The target is RNA polymerase sigma-70 region 2 domain-containing protein, from a bacterium.

Target sequence: MKIDIQDKELKNYLVTLYFSDDLNETENNFILKNYIQNKDEKERKEKEKILIEGNLKKVINVAIKYRTPELNLIELIREGNKGLIYAVKNWTPDISENFTNYIYWNIEGFILNYIIKKEKELEKK

Starting nanobody, numbered straight along the chain: QVQLVESGGGLVQAGGSLRLSCAASGRTFRIARMGWFRQAPGKEREFVAVVNWVIGLTDYAHSVKGRFTISRDNAKNTVYLQMNSLKPEDTAVYYCAVRVLRPGIKLTEYWGQGTQVTVSS

Computed backbone of the complex, before any changes:
């Protein structure tokens, strides 16, 4: 089964992100500098939001590569977004030297975990 | 079915180099990750190196970082492990492993037969 790019939810999501920024490594690192050390909860949450929203295009790029007839692209994007959110909330310099690589590994890992779960659901049918 | 064909193992003196290769073949599949593990006598199998096929990133066990380099040839569905500055502690059976996505969203791991690497002091 083909993934239908005409899916209304997917189309709306892609349109929303078309004009948004995609932060490069330098831009991510600049924001991270002020995120990790920030003791102001409100300001820290704002930095967190910027990091999540500024990397959403990366999730799409990874999710597309796992597209199959059996896997709706919007579902892969949702799972990849969970991976991005997880990575932003959990990254420290001790865990990984490179934040951007860390988010990519987590995006892909959450997508793979979803594929495993989906396969098991299909086997029960 | 996906089959893995490993090559490049052998006997080498400490400080020397070896290059392992592993080719994945079979009917319709897409590689998600591919890499190398090793198992020394009396020890559990341990991670060595991996490449994420989708995004092209690599990762290494701490014990081999800086000495080993994993690379790939997408056209041949092949990974290579360049092993430099080999130590007796690197002696092990080296296994190629691949995680592939097959039709019907089957995410399956395949393992090679293993190739012996022996580093003499």
């Amino acid at each position: 089964m083909k993934i239908d790019i005409q899916d209304k939810e997917l189309k709306n999501y892609l349109v929303t992100l078309y004009f948004s920024d995609d932060l490069n490594e330098t831009e991510n690192n600049f924001i991270l500098k002020n995120y990790i050390q920030n003791k102001d909860e409100k300001e820290r949450k704002e930095k967190e939001k910027i990091l999540i929203e500024g990397n959403l295009k990366k999730v799409i790029n990874v999710a597309i590569k796992y597209r199959t007839p059996e896997l709706n692209l919007i579902e892969l994007i949702r799972e990849g977004n969970k991976g991005l959110i997880y990575a932003v909330k959990n990254w420290t310099p001790d865990i990984s030297e490179n934040f951007t690589n860390y988010i990519y590994w987590n995006i892909e890992g959450f997508i793979l975990n979803y594929i495993i779960k989906k396969e098991k659901e299909l086997e029960k049918k | 079915q996906v089959q893995l064909v490993e090559s490049g193992g052998g006997l080498v003196q400490a400080g020397g180099s070896l290059r392992l290769s592993c080719a994945a073949s079979g009917r319709t599949f897409r590689i998600a990750r591919m890499g190398w593990f090793r198992q020394a006598p009396g020890k559990e199998r341990e991670f060595v190196a991996v490449v994420n096929w989708v995004i092209g990133l690599t990762d290494y066990a701490h014990s081999v970082k800086g000495r080993f380099t994993i690379s790939r040839d997408n056209a041949k569905n092949t990974v290579y492990l360049q092993m430099n500055s080999l130590k007796p502690e690197d002696t092990a059976v080296y296994y190629c492993a691949v995680r592939v996505l097959r039709p019907g969203i089957k995410l399956t791991e395949y393992w090679g037969q293993g190739t012996q690497v022996t580093v003499s002091s």

Nothing here was measured: the structures are a prediction model's output, and the effect of each mutation is inferred from how that model scores the interface.

The first variant carries two mutations, aspartate 59 to asparagine in CDR2 and leucine 107 to arginine in CDR3. In the starting nanobody, Asp59 only grazes the target's Trp105. Leu107 does more: its side chain rests against the target's Leu112, Ile115 and Ile116, and its backbone hydrogen-bonds to the target's Glu119. The double variant is far inferior by the score, so the starting nanobody remains the best design so far. The model finds no trustworthy placement for either new residue. A likely reason is that arginine brings a positive charge to a spot lined by three greasy target side chains, though the asparagine may share the blame.

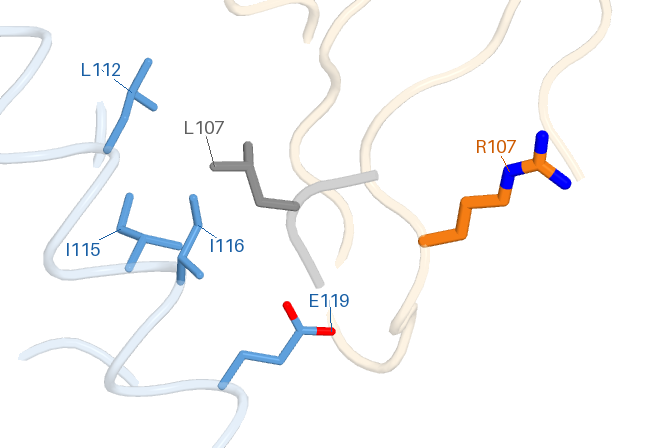
Leucine 107 to arginine, with the old side chain in gray, the new one in orange and the target's Leu112, Ile115, Ile116 and Glu119 in blue. In every panel, a dashed line is a polar contact in that particular model; some don't hold up in repeat predictions, and the text doesn't count them.

The next variant changes arginine 33 to phenylalanine in CDR1 and isoleucine 105 to leucine in CDR3. Arg33 lies against the target's Trp105 and Leu112 and forms a salt bridge with its Glu108. Ile105 nestles among the target's Glu70, Leu71, Lys118, Glu119 and Leu122. This variant scores above the starting nanobody and becomes the best design so far. Phe33 gives up the salt bridge but still covers Trp105, Glu108 and Leu112, while Leu105 keeps all its old neighbors and adds the target's Thr68 and Ile115. Nearby, the backbones of Val54 and Gly104 gain hydrogen bonds to the target's Lys65 and Glu70, and Ile55 now reaches Trp105. In exchange, Asn52 no longer packs against Glu108, though it still hydrogen-bonds to it, and Leu107 loses its backbone bond to Glu119. Perhaps an aromatic ring simply suits a surface built around a tryptophan, but the two mutations came together and cannot be credited separately.

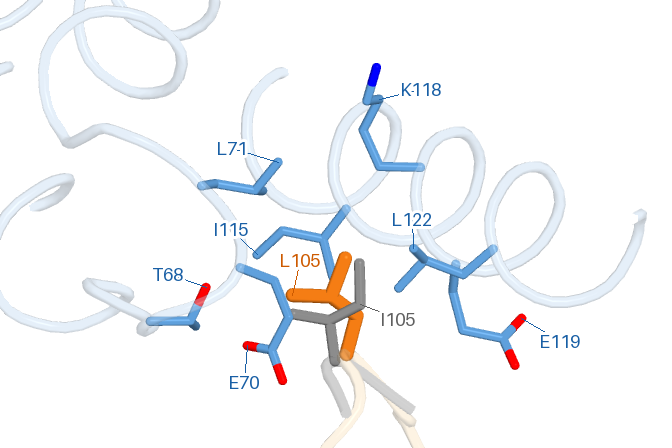
Isoleucine 105 to leucine, beside the target's Thr68, Glu70, Leu71, Ile115, Lys118, Glu119 and Leu122.

Now lysine 106 becomes arginine and threonine 108 becomes leucine, both in CDR3. Lys106 lies along the target's Glu119, while Thr108 has no steady contact with the target. The variant is predicted to bind much more weakly, and the best design so far is kept. Neither new side chain can be placed with confidence. Since arginine keeps lysine's positive charge and Thr108 was not touching the target, the contacts do not explain so large a drop.

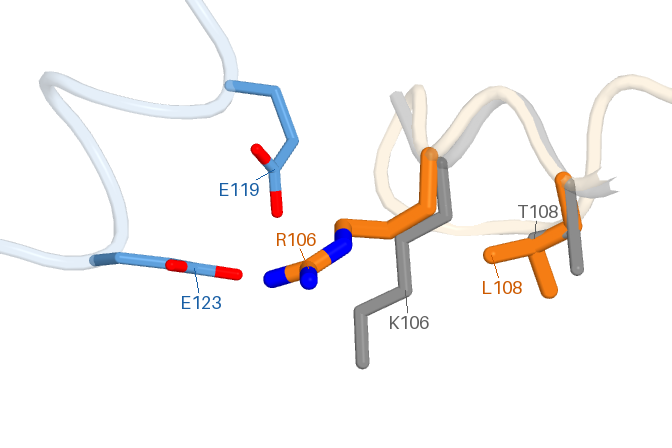
Lysine 106 to arginine and threonine 108 to leucine, laid onto the earlier pose near the target's Glu119 and Glu123.

Lysine 106 to arginine returns, this time with threonine 28 to aspartate in CDR1. Thr28 makes no lasting contact with the target, and Lys106 still lies against the target's Glu119. By the score this pair is far inferior, and it is set aside. The model offers no dependable position for Asp28 or Arg106. One mutation preserves charge and the other sits away from the observed contacts, so the cause remains open.

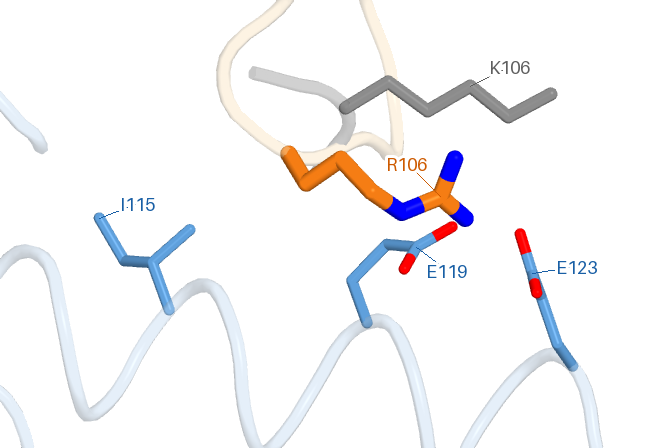
Lysine 106 to arginine, laid onto the earlier pose near the target's Ile115, Glu119 and Glu123.

The following variant makes two conservative mutations: arginine 30 to lysine in CDR1 and leucine 105 to valine in CDR3. The side chain of Arg30 hydrogen-bonds to the backbone of the target's Lys65 and Arg67. Leu105 sits among Thr68, Glu70, Leu71, Ile115, Lys118, Glu119 and Leu122 of the target. The pair is expected to reduce affinity greatly, so the best design so far stands. Here the new contacts can be read. Lys30 keeps both hydrogen bonds, whereas Val105 loses touch with Thr68, and the neighboring Gly104 loses its backbone bond to Glu70. Valine is smaller than leucine and probably fills this site less well, although the lysine could still contribute to the loss.

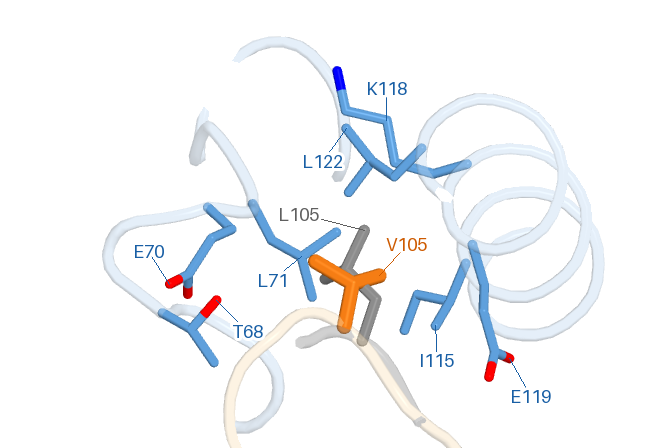
Leucine 105 to valine, among the target's Thr68, Glu70, Leu71, Ile115, Lys118, Glu119 and Leu122.

Arginine 30 is changed again, now to serine, along with leucine 107 to tyrosine. Arg30 holds the backbone of the target's Lys65 and Arg67, and Leu107 is pressed against the target's Leu112, Ile115 and Ile116. The variant scores far below the best design so far, which goes forward unchanged. Neither Ser30 nor Tyr107 settles into a reliable position. Serine is much shorter than arginine and may not reach the backbone groups that Arg30 holds, but tyrosine's extra bulk could matter as much.

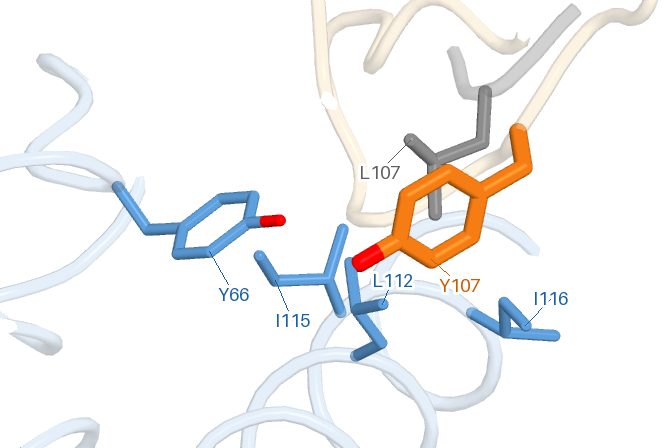
Leucine 107 to tyrosine, laid onto the earlier pose beside the target's Tyr66, Leu112, Ile115 and Ile116.

Arginine 30 to histidine comes next, paired with valine 54 to alanine in CDR2. Arg30 makes the same two hydrogen bonds as before. Val54 covers the target's Lys65 and Tyr66 with its side chain, and its backbone hydrogen-bonds to Lys65. Together the mutations are predicted to weaken binding by a wide margin, and they are not carried forward. No firm contacts can be assigned to either replacement. Alanine offers less apolar surface than valine to lay over Tyr66, which may be part of the cost; the share due to histidine is unknown.

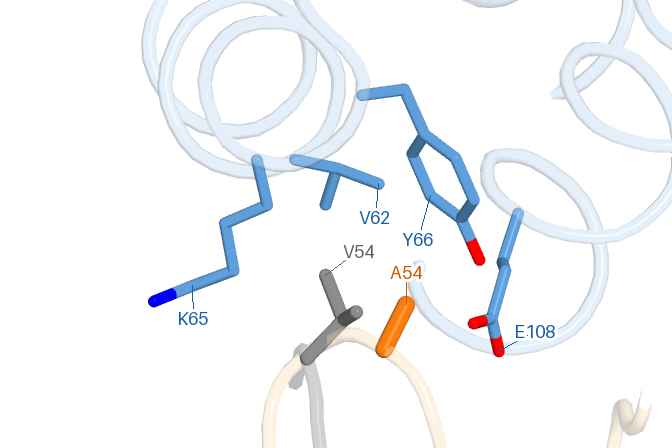
Valine 54 to alanine, near the target's Val62, Lys65, Tyr66 and Glu108.

In this variant valine 50 becomes glutamate in CDR2, and lysine 106 again becomes arginine. Val50 makes only a light contact with the target's Trp105, and Lys106 rests against the target's Glu119. The result is far inferior by the score, leaving the best design so far in place. The model cannot say with any certainty where Glu50 or Arg106 goes. A negative charge beside Trp105 is a plausible problem, since it replaces a greasy side chain next to an aromatic one, but the arginine changed too.

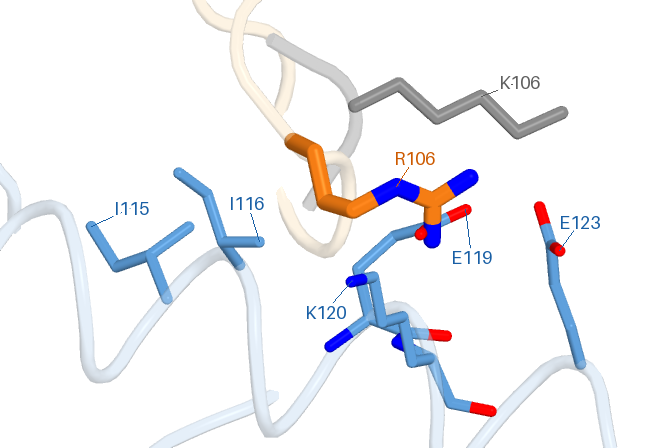
Lysine 106 to arginine, laid onto the earlier pose near the target's Ile115, Ile116, Glu119, Lys120 and Glu123.

Two neighbors in CDR3 change next: glycine 104 to glutamine and leucine 105 to threonine. The backbone of Gly104 hydrogen-bonds to the target's Glu70, and Leu105 fills its site between Thr68, Glu70, Leu71, Ile115, Lys118, Glu119 and Leu122 of the target. This variant is expected to have much lower affinity and is dropped. Both new residues are left without a believable position. Threonine is shorter and more polar than leucine, so it probably serves the greasy part of this site poorly, though glutamine's effect cannot be separated from it.

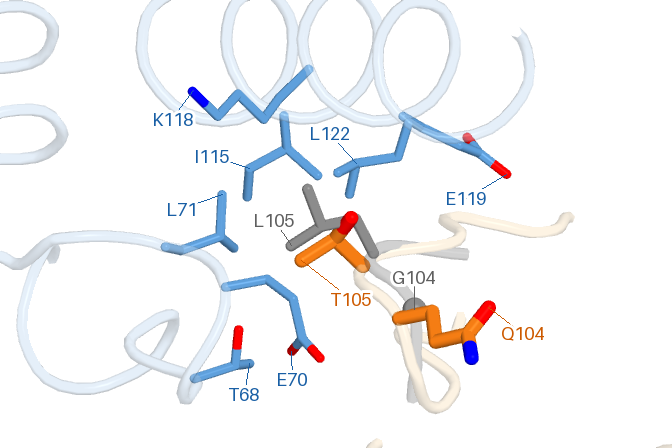
Glycine 104 to glutamine and leucine 105 to threonine, with the target's Thr68, Glu70, Leu71, Ile115, Lys118, Glu119 and Leu122.

Asparagine 52 to isoleucine in CDR2 is now combined with leucine 105 to methionine. Asn52 packs against the target's Trp105 and hydrogen-bonds to its Glu108; Leu105 has the same broad set of target neighbors as before. The variant scores far below the best design so far, which is retained. Ile52 and Met105 both lack a clear pose. Isoleucine's side chain cannot hydrogen-bond, so the link to Glu108 would have to go, a likely cost that may add to whatever methionine does.

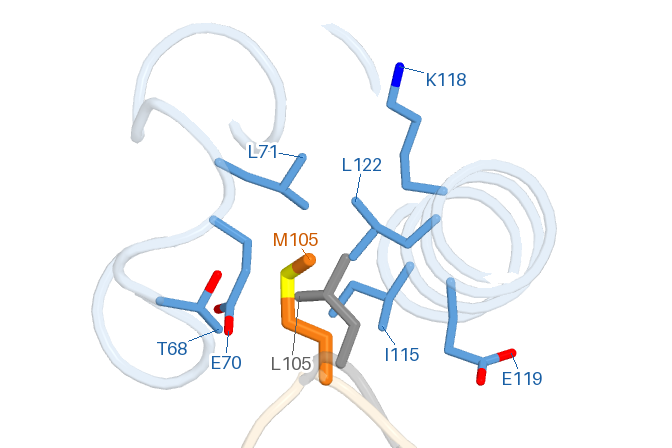
Leucine 105 to methionine, laid onto the earlier pose among the target's Thr68, Glu70, Leu71, Ile115, Lys118, Glu119 and Leu122.

Next come isoleucine 55 to methionine in CDR2 and leucine 107 to phenylalanine in CDR3. Ile55 touches the target's Val62, Tyr104 and Trp105, and Leu107 touches its Leu112, Ile115 and Ile116. This pair is predicted to bind far more weakly, so neither mutation is kept. The model gives no secure location for Met55 or Phe107. Both replacements are still greasy, which suggests that shape and size matter here as well as polarity.

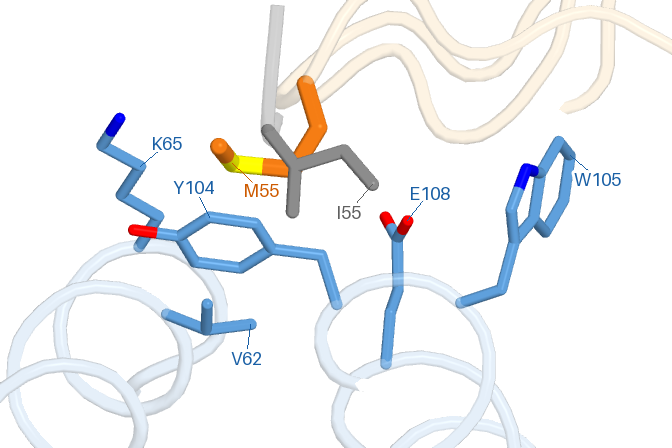
Isoleucine 55 to methionine, near the target's Val62, Lys65, Tyr104, Trp105 and Glu108.

Another variant joins threonine 58 to isoleucine in CDR2 with leucine 105 to arginine in CDR3. Thr58 has only a marginal contact with the target's Trp105. Leu105 is surrounded by Thr68, Glu70, Leu71, Ile115, Lys118, Glu119 and Leu122 of the target. The score falls far below that of the best design so far, which continues. No convincing pose emerges for either residue. Arginine might seem suited to Glu70 and Glu119, but its charge is probably a poor match for Leu71, Ile115 and Leu122, with Lys118 also close by.

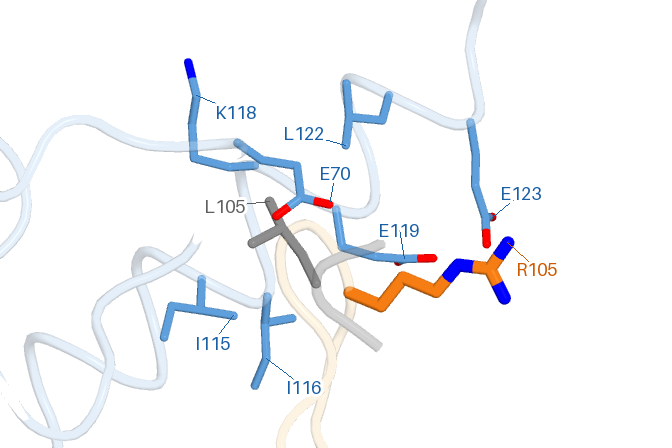
Leucine 105 to arginine, laid onto the earlier pose near the target's Glu70, Ile115, Ile116, Lys118, Glu119, Leu122 and Glu123.

Here glycine 104 to serine accompanies lysine 106 to arginine. Gly104 supplies a backbone hydrogen bond to the target's Glu70, and Lys106 lies against the target's Glu119. The variant is far inferior by the score and goes no further. Ser104 and Arg106 are both too uncertainly placed to interpret. Each mutation is modest, and the contacts alone do not account for the size of the loss.

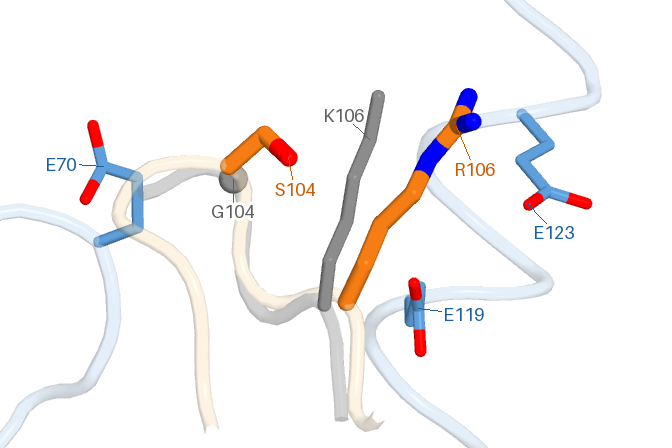
Glycine 104 to serine and lysine 106 to arginine, near the target's Glu70, Glu119 and Glu123.

Two core positions change together in the next variant: phenylalanine 33 to isoleucine and leucine 107 to isoleucine. Phe33 covers the target's Trp105, Glu108 and Leu112, and Leu107 sits against its Leu112, Ile115 and Ile116. Affinity is expected to fall sharply, and the best design so far is unchanged. Neither isoleucine has a well-defined position. Losing the aromatic ring that faces Trp105 may hurt, but the change at 107 is equally open to suspicion.

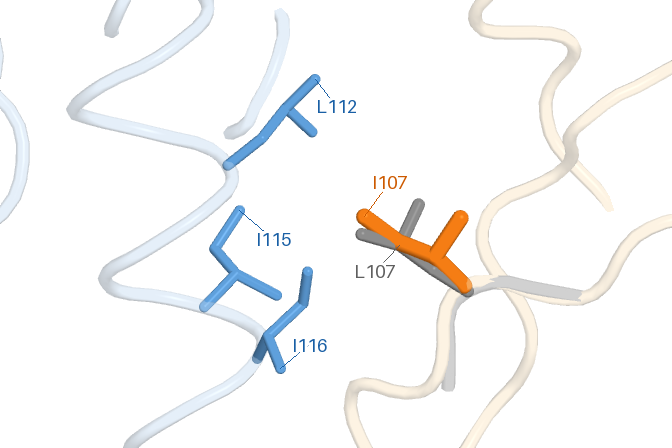
Leucine 107 to isoleucine, laid onto the earlier pose beside the target's Leu112, Ile115 and Ile116.

Leucine 57 to tyrosine in CDR2 is tried with arginine 99 to leucine in CDR3. Leu57 packs against the target's Asn101 and Trp105, while Arg99 just brushes its Ile116. The pair scores far below the best design so far and is discarded. Tyr57 and Leu99 cannot be located reliably. Tyrosine is considerably larger than leucine and may not fit the same space, though this pair leaves the matter unsettled.

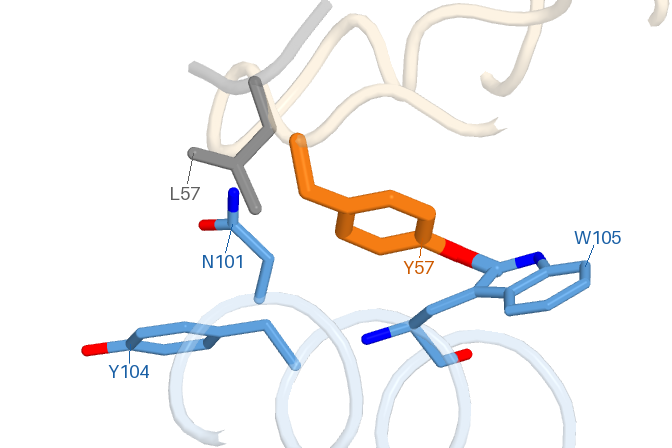
Leucine 57 to tyrosine, near the target's Asn101, Tyr104 and Trp105.

Valine 54 changes once more, now to aspartate, together with leucine 101 to phenylalanine in CDR3. Val54 lies over the target's Lys65 and Tyr66 and has its backbone bond to Lys65. Leu101 makes slight contact with the target's Tyr66, Thr68 and Ile115. The variant is predicted to bind much more weakly, and the best design so far holds its place. The model commits to no pose for Asp54 or Phe101. Aspartate's charge is opposite to that of Lys65, yet any attraction evidently does not rescue the pair; the loss of greasy cover over Tyr66 may weigh more.

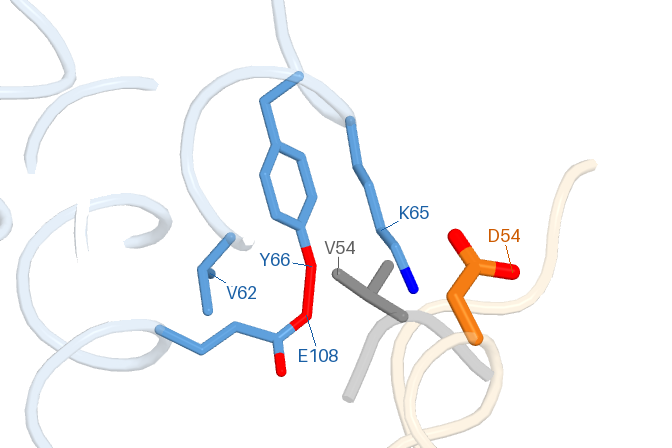
Valine 54 to aspartate, near the target's Val62, Lys65, Tyr66 and Glu108.

Two mutations seen earlier with other partners now meet: threonine 58 to isoleucine and glycine 104 to glutamine. Thr58 scarcely meets the target's Trp105, and Gly104 contributes its backbone hydrogen bond to the target's Glu70. Again the score is far lower, and the pair is not adopted. The new side chains have no settled contacts. Glutamine is much bulkier than glycine and could disturb the bond to Glu70, but isoleucine 58 is not cleared.

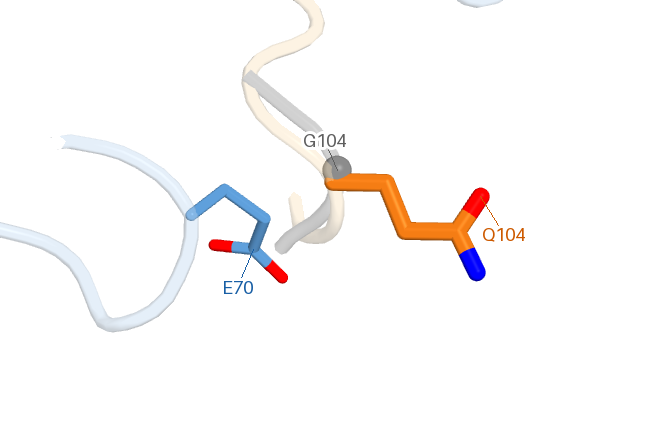
Glycine 104 to glutamine, near the target's Glu70.

The next variant changes alanine 32 to isoleucine in CDR1 and lysine 106 to arginine in CDR3. Ala32 packs against the target's Tyr66, and Lys106 against its Glu119. This variant is superior by the score and becomes the best design so far. Ile32 keeps Tyr66 and also reaches the target's Leu112, while Arg106 is left with only a faint contact to Glu119. Ile55 gains contact with Glu108 as Phe33 loses it. The larger greasy side chain at 32 is a likely source of the gain, but no variant tests it without Arg106.

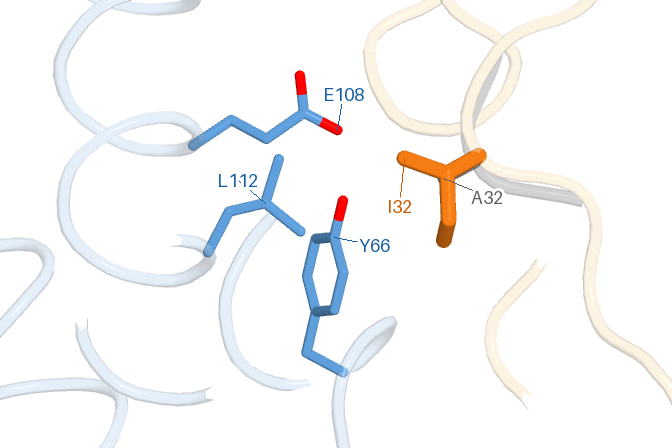
Alanine 32 to isoleucine, near the target's Tyr66, Glu108 and Leu112.

That variant is the overall best. It differs from the starting nanobody by Ile32, Phe33, Leu105 and Arg106, and it scores far above it, with a predicted interface that is only moderately confident.

Final nanobody: QVQLVESGGGLVQAGGSLRLSCAASGRTFRIIFMGWFRQAPGKEREFVAVVNWVIGLTDYAHSVKGRFTISRDNAKNTVYLQMNSLKPEDTAVYYCAVRVLRPGLRLTEYWGQGTQVTVSS

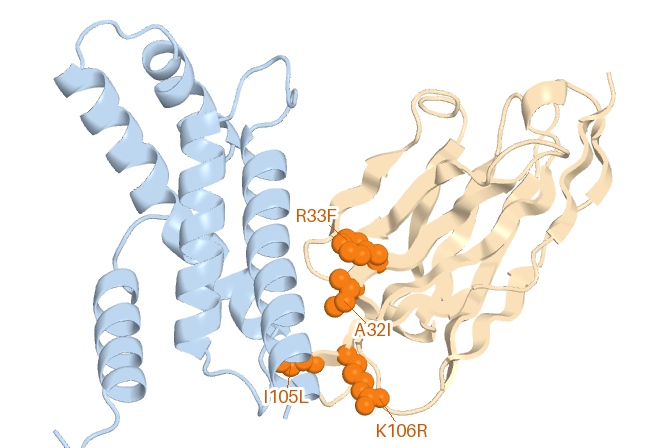
The whole predicted complex, with the target in pale blue, the nanobody in pale orange and the side chains that differ from the start as orange spheres.

Overall, the predictions favor a binder that lays a mostly greasy surface across the target's helices and anchors its edges with a few hydrogen bonds. In CDR3, leucine is favored at 105, where it meets Leu71, Ile115 and Leu122 of the target; valine, threonine, methionine and arginine all appear in losing pairs. Leucine is also favored at 107, against Leu112, Ile115 and Ile116, where arginine, tyrosine, phenylalanine and isoleucine fare no better.

In CDR1, phenylalanine at 33 suits the surface around Trp105, and isoleucine at 32 spans Tyr66 and Leu112. In CDR2, Val54, Ile55 and Leu57 supply medium-sized greasy side chains, and none of the replacements tried there is favored. Polar contacts matter at particular points: Asn52 bonds to Glu108, Arg30 holds the backbone of Lys65 and Arg67, and Gly104 offers its own backbone to Glu70. Lysine at 30 keeps those bonds, yet its variant still loses, so the bonds alone are not enough.

The main things to avoid are charge or extra polarity in the greasy sites, and swaps that assume any greasy side chain will do. These lessons stay tentative because every variant changes two residues at once. Position 106 shows why: arginine there appears in four losing pairs, then in the best design beside Ile32, so it can be tolerated, but its own effect remains unknown.